The target is an ankyrin repeat domain-containing protein from Peronosporaceae.

Target sequence: MKKGDVSWRSKQRAFLDAAADGNLAAVDTWLEGRDDGKGDVNATMGEGWTALQYAVAHARLAIVQRLLQESAIDLNATTM

Starting antibody Fv, with heavy and light chains each numbered sequentially: VH: QVQLVQSGAEVKKPGSSVKVSCKASGGNISKYIMSWVRQAPGQGLEWMGGILPVIGTANYAQKFQGRVTITADESSAYMELSSLRSEDTAVYYCATSQYPYVDVYFSYWGQGTLVTVSS VL: DIQMTQSPSTLSASVGDRVTITCRASQNIDDSLAWYQQKPGKAPNLLIYKASTLHTGVPSRFSGSGSGTEFTLTISSLQPDDLATYYCQQGDQGSTFGQGTKVEVK

A model of the two together, with the target as the first chain:
Amino acid sequence: MKKGDVSWRSKQRAFLDAAADGNLAAVDTWLEGRDDGKGDVNATMGEGWTALQYAVAHARLAIVQRLLQESAIDLNATTM
Amino acid sequence: QVQLVQSGAEVKKPGSSVKVSCKASGGNISKYIMSWVRQAPGQGLEWMGGILPVIGTANYAQKFQGRVTITADESSAYMELSSLRSEDTAVYYCATSQYPYVDVYFSYWGQGTLVTVSS
Amino acid sequence: DIQMTQSPSTLSASVGDRVTITCRASQNIDDSLAWYQQKPGKAPNLLIYKASTLHTGVPSRFSGSGSGTEFTLTISSLQPDDLATYYCQQGDQGSTFGQGTKVEVK
């Protein structure tokens, strides 16, 4: 996945929205990747919130559990 | 829908701190980012940072990192700016979109709080 | 940081004129672009988000276009109520506003 690619930014935005909305399929699509590569589990856009922070804020337990499977996950975002 | 009402104008000396409050009514702010934007007299708009109140985590623009603290409770957000200089004279706004979560744009604004920093 | 450059800084127009304001981002922001109107002594009002989506209650004479790095706000027929300062704002990385465009009566 290439930074600066319009498709890549749109997928990153979709990933973060999916974490807030509880859309596990979309989260999996980002993390598993396709022909254009795997997404960053710690990706941020806008004011700088991660998928994990959105998932915790909206009580998306399945998303939280899925994100915690990623070895690269930044756990400092969850010190609530 | 949501209305944001801010605390009143303040006059401050250089080196002091100011804390501006923003009370939300007509909606629940806890799941949505509450942001702070300032505007110096005759100047444009400058984003300072925001908070996601339900988890209590704040993010700041690099320019303000170390001087600004943004906090929130159930119905209000607060912005504290320390080590004030004359260049910090501005109208300070709280703002939020309520949705979507990621794209930053502001459909709801407080009325603004003038902070004047003079020696 | 993403720089947002508006042009022109000041625009003189007559009631009924078609007004065009441009905004250029220093890097690709897709459609993460909003437009605001601000009158003296008041908070900004959202006009357009996601480059081209008209905010609820905004008159249809306002329109937005563009993606990537170049964006345009158009007022098809300027009304007296439209005399204000207009700002673009990127929301892709933090938030950065353009310097503003003041629309004045010619």

All structures and outcomes here are computed rather than measured, so real binding may differ.

## Design 1: light 92

Light D92, in CDR-L3, forms salt bridges with target R9 and R13 and a backbone hydrogen bond with target G46. Does light D92→Y improve predicted binding?

Result: No, it makes predicted binding worse. The tyrosine keeps the backbone bond and rests against target R9 and M45, but loses the salt bridges. Although light D31 now pairs with target R13, these arginines seem to need an acid at light 92.

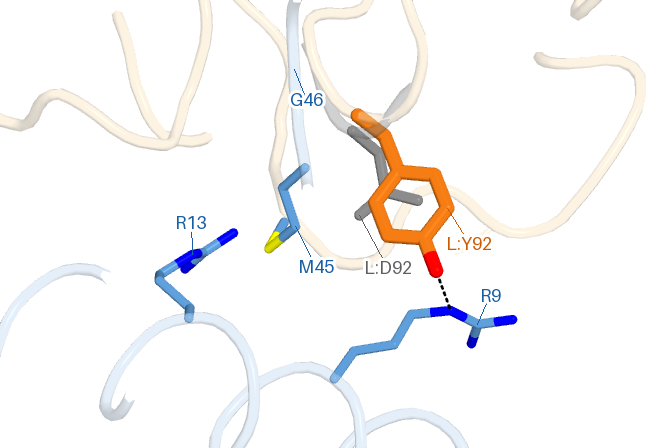
Light D92→Y, with the old side chain gray, the new one orange, and target R9, R13, M45 and G46 blue. Throughout, dashed lines are the polar contacts of just the one model drawn; some don't hold up in repeat predictions, and the text doesn't count them.

## Design 2: heavy 99

Heavy Y99, in CDR-H3, has no consistent contact with the target. With heavy Y99→N, is the binder expected to become less sticky?

Result: No, it is predicted to be stickier, and this design becomes the incumbent. The asparagine makes no lasting contact either, but heavy Y32 and P100 now meet target H58, and heavy Y101 replaces heavy V102 against target D17. The benefit may come indirectly, from how the loop settles.

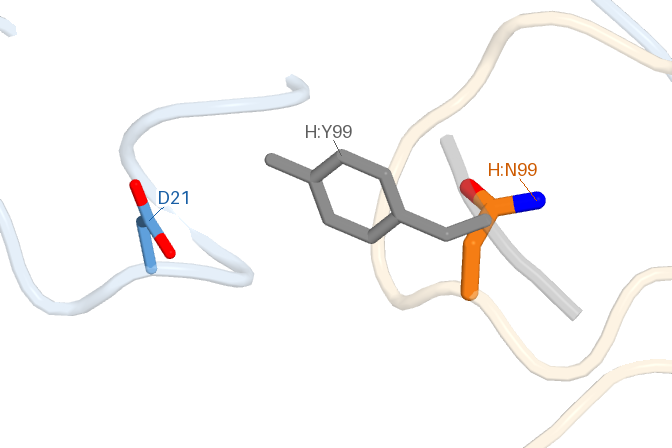
Heavy Y99→N, shown with target D21.

## Design 3: heavy 101

Heavy Y101, in CDR-H3, lies against target D17 and D21 and hydrogen-bonds to the latter. What happens to modelled affinity with heavy Y101→F?

Result: Modelled affinity falls. Phenylalanine still touches target D17 but loses D21. It lacks only the tyrosine's hydroxyl, so that group's hydrogen bond probably matters.

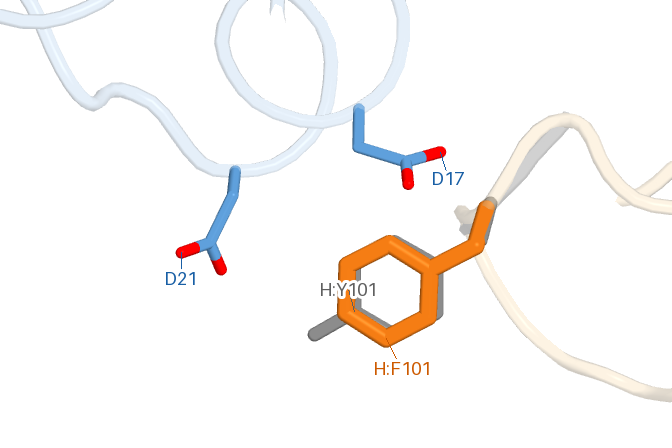
Heavy Y101→F beside target D17 and D21.

## Design 4: heavy 58

Heavy A58, in CDR-H2, only grazes target W49. Is heavy A58→Y predicted to make the binder stick better?

Result: No, predicted binding worsens. Even the much larger tyrosine merely brushes target W49 and M80. The contacts do not explain the decline.

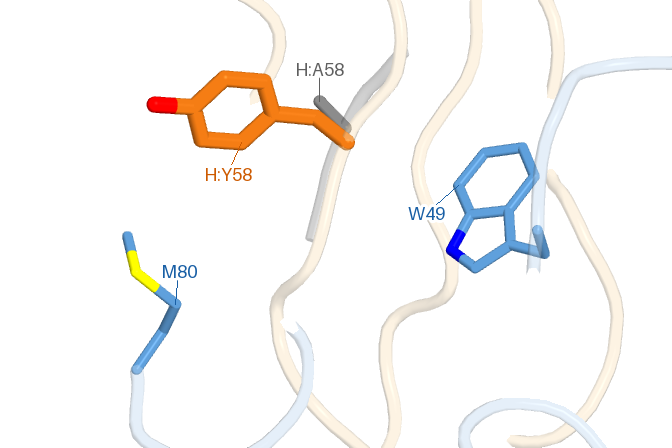
Heavy A58→Y with target W49 and M80.

## Design 5: heavy 35

Heavy S35, in CDR-H1, hydrogen-bonds to target E47. Does heavy S35→L loosen the computed grip?

Result: Yes, computed binding is far weaker. No reliable bound arrangement emerges, so the new contacts are unknown. Leucine cannot supply the hydroxyl's bond, and its bulk may crowd the glutamate.

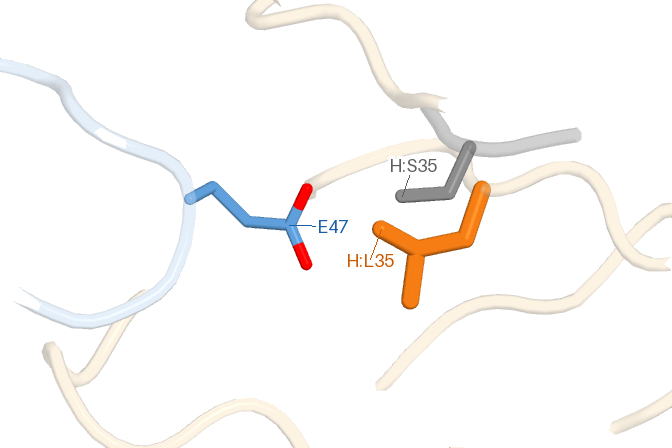
Heavy S35→L with target E47.

## Design 6: heavy 33 and 102

Heavy I33, in CDR-H1, leans on target W49. Heavy V102, in CDR-H3, touches target R13, L16, M45 and Y54, and its backbone bonds to D17. How does predicted affinity respond to heavy I33→M + heavy V102→M?

Result: Predicted affinity falls sharply. Heavy M33 touches target E47 and W49, while heavy M102 loses target R13 and M45. Long, flexible methionines may fit less snugly than branched side chains, though neither mutation can be blamed alone.

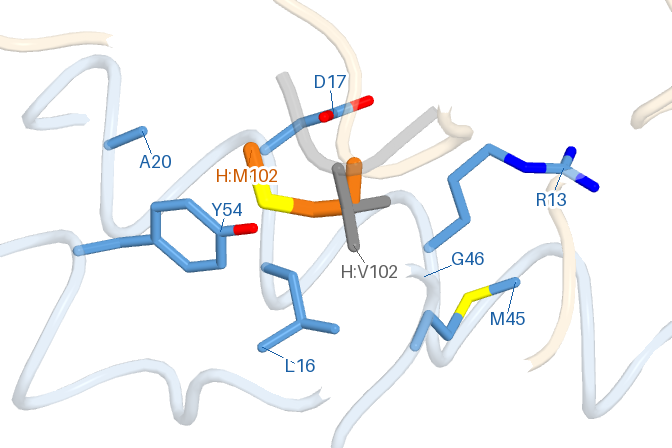
Heavy V102→M among target R13, L16, D17, M45 and Y54.

## Design 7: heavy 98 and 104

In CDR-H3, heavy Q98 has no regular target partner, while heavy V104 rests on target G46 and E47. Does heavy Q98→K + heavy V104→T strengthen modelled binding?

Result: No, modelled binding weakens. The lysine finds no stable partner. The threonine hydrogen-bonds to the backbone of target E47 but leaves G46, and heavy K31 and P100 lose contacts with target H58. These losses may outweigh the new bond, but the mutations' effects cannot be separated.

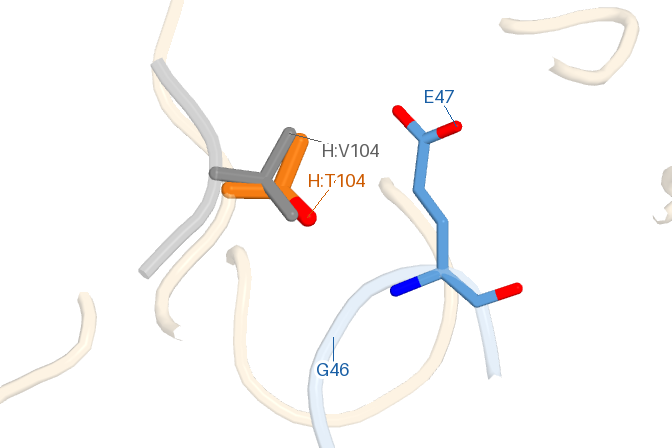
Heavy V104→T beside target G46 and E47.

## Design 8: heavy 103

Heavy D103, in CDR-H3, forms a salt bridge with target R13. Is the heavy D103→Y variant expected to be less sticky?

Result: Yes, it is predicted to be less sticky. Tyrosine lies against target R13 without balancing its charge, and some neighboring contacts with target H58 and D21 disappear. As at light 92, an acid seems to suit this arginine better than a ring.

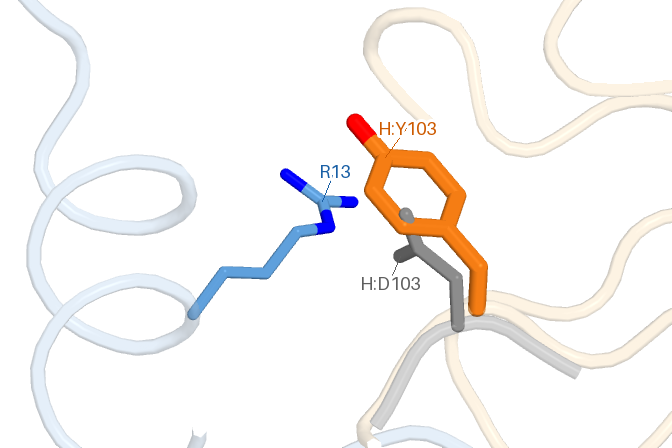
Heavy D103→Y beside target R13.

## Design 9: heavy 55 and 106

Heavy I55, in CDR-H2, sits against target V56 and A57, and heavy F106, in CDR-H3, skims target E47. What does heavy I55→Y + heavy F106→H do to computed affinity?

Result: Computed affinity drops. The tyrosine keeps target V56 and trades A57 for Q53, while the histidine still hardly reaches target E47. A poorer fit on this nonpolar patch or altered packing within the antibody could be responsible.

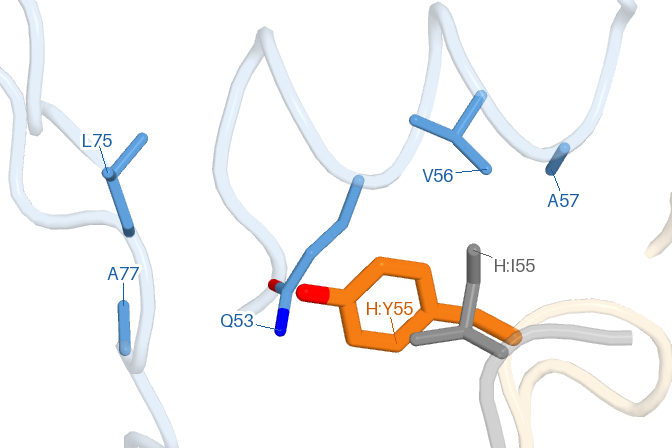
Heavy I55→Y near target Q53, V56 and A57.

## Design 10: heavy 57

Heavy T57, in CDR-H2, makes only glancing contact with target W49, Q53 and A77. Does heavy T57→I improve predicted binding?

Result: No, predicted binding gets worse. Isoleucine presses on target Q53 and bonds through its backbone to W49, but heavy K31, Y32 and P100 lose contacts with target H58. The local gain may come at the expense of fit elsewhere.

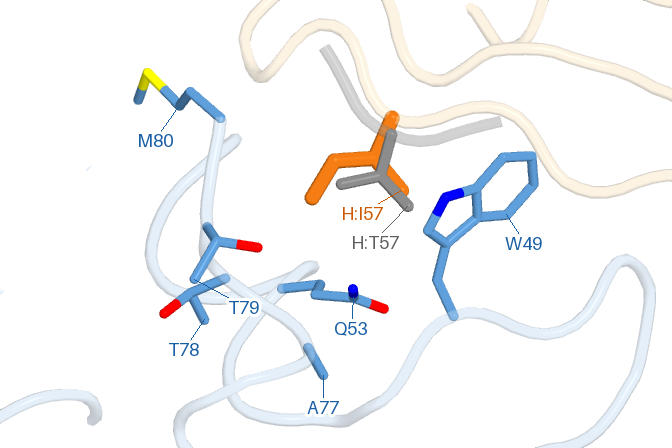
Heavy T57→I near target W49, Q53 and A77.

## Design 11: heavy 97

Heavy S97, in CDR-H3, makes no persistent target contact. With heavy S97→R, does the modelled hold weaken?

Result: No, modelled binding tightens, and this design, which retains heavy Y99→N, becomes the incumbent. The long arginine reaches target E47 and forms a salt bridge. That pairing probably outweighs the contacts heavy K31 and Y32 lose with target H58.

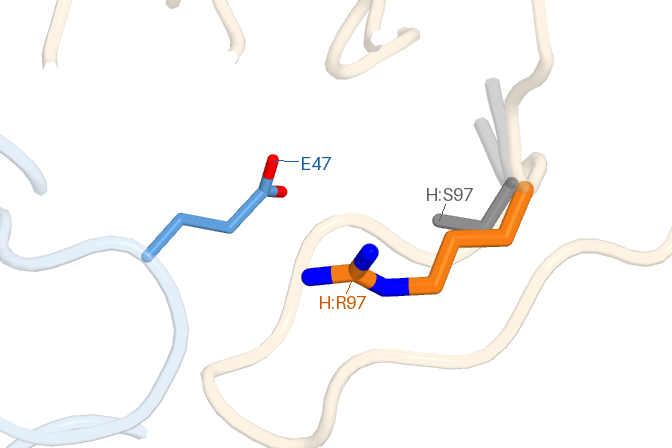
Heavy S97→R with target E47.

## Design 12: heavy 52 and 100

Heavy L52, in CDR-H2, touches target W49, Q53 and A57, and heavy P100, in CDR-H3, touches target H58. What happens to predicted affinity with heavy L52→I + heavy P100→L?

Result: Predicted affinity rises, and both mutations join the incumbent. Heavy I52 keeps only target W49, while heavy L100 stays against target H58 and adds a backbone hydrogen bond to it. Light S32 also bonds to target R13. Replacing proline may free the backbone to fit better, but neither mutation is tested alone.

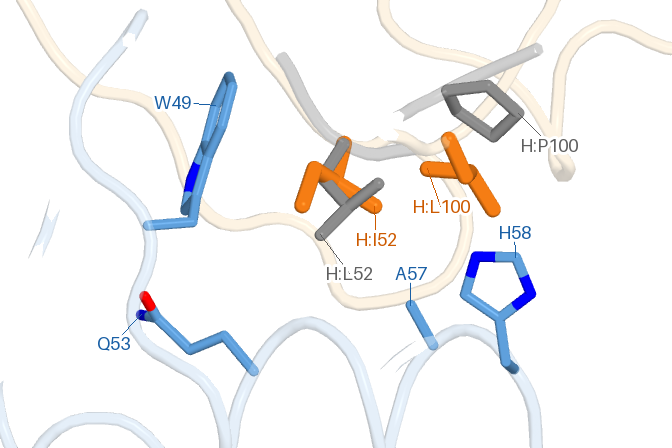
Heavy L52→I + heavy P100→L with target W49, Q53, A57 and H58.

## Design 13: heavy 59

Heavy N59, in CDR-H2, lies along target E47, G48 and W49, hydrogen-bonding to the backbone of the first two. Is heavy N59→L expected to help the binder stick?

Result: No, expected binding worsens. Leucine still touches target G48 and W49 but loses the hydrogen bonds, and heavy W47 and T57 lose theirs to the same loop. The side chains are similar in size, so the polar amide is probably what counts.

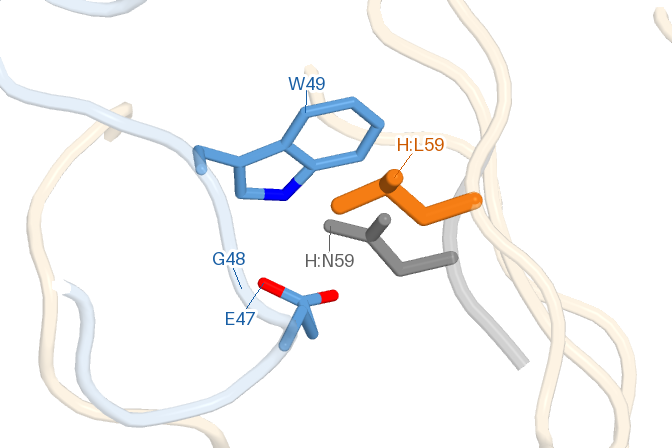
Heavy N59→L beside target E47, G48 and W49.

## Design 14: light 91

Light G91, in CDR-L3, just brushes target G46. Does light G91→K reduce predicted stickiness?

Result: Yes, the binder is predicted to be less sticky. The lysine gains a backbone bond to target G46 and a salt bridge with E47, but heavy R97 loses its own bridge to that glutamate. The positive side chains may be competing for one partner.

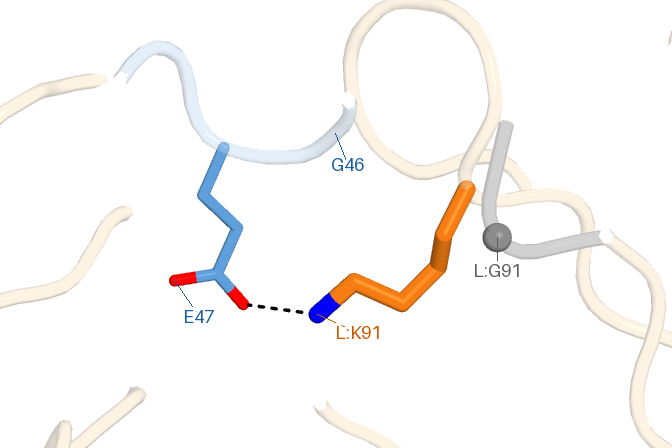
Light G91→K beside target G46 and E47.

## Design 15: heavy 102 and light 30

Heavy V102 now nestles against target R13, L16, D17 and M45. Light D30, in CDR-L1, hydrogen-bonds to target S7 and S10 and forms a salt bridge with R13. Where does computed affinity go with heavy V102→S + light D30→W?

Result: Computed affinity falls. The serine adds a hydrogen bond to target D17 and touches Y54, but loses R13 and M45. The tryptophan swaps the aspartate's partners for target D5, V6 and R9. Lost nonpolar packing, the lost salt bridge or both may be responsible.

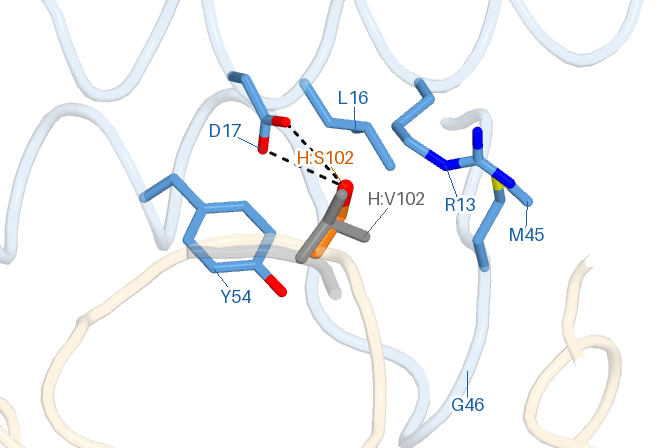
Heavy V102→S among target R13, L16, D17, M45 and Y54.

## What the predictions favor

The best design is design 12, carrying heavy L52→I + S97→R + Y99→N + P100→L. It is predicted to bind far better than the starting antibody, with a confidently modelled interface.

Final sequence: VH: QVQLVQSGAEVKKPGSSVKVSCKASGGNISKYIMSWVRQAPGQGLEWMGGIIPVIGTANYAQKFQGRVTITADESSAYMELSSLRSEDTAVYYCATRQNLYVDVYFSYWGQGTLVTVSS VL: DIQMTQSPSTLSASVGDRVTITCRASQNIDDSLAWYQQKPGKAPNLLIYKASTLHTGVPSRFSGSGSGTEFTLTISSLQPDDLATYYCQQGDQGSTFGQGTKVEVK

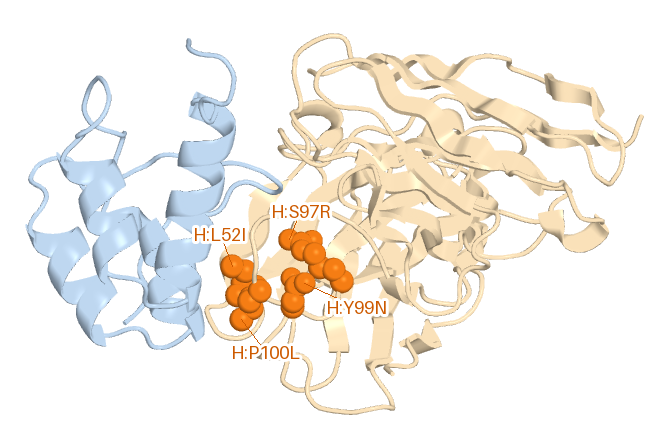
The whole final complex, with the target pale blue, the binder pale orange and the mutated side chains as orange spheres.

The predictions favor polar partners around the target's G46 to W49 loop: a small hydroxyl at heavy 35, an amide at heavy 59 and an arginine at heavy 97, alongside heavy W47. Target R9 and R13 favor acids, most clearly at light 92 and heavy 103 and possibly at light 30. Target D21 favors the tyrosine hydroxyl at heavy 101.

Branched nonpolar residues supply much of the packing: heavy 33 and 52 on target W49, heavy 55 on V56 and A57, heavy 100 on H58, heavy 102 on L16 and M45, and heavy 104 on G46 and E47. Those preferences are less certain because they come from paired mutations. Asparagine is favored over tyrosine at heavy 99, apparently indirectly.

The predictions argue against replacing these acids with rings, removing hydrogen-bonding groups, enlarging heavy 57 or 58, or adding a rival positive charge beside target E47.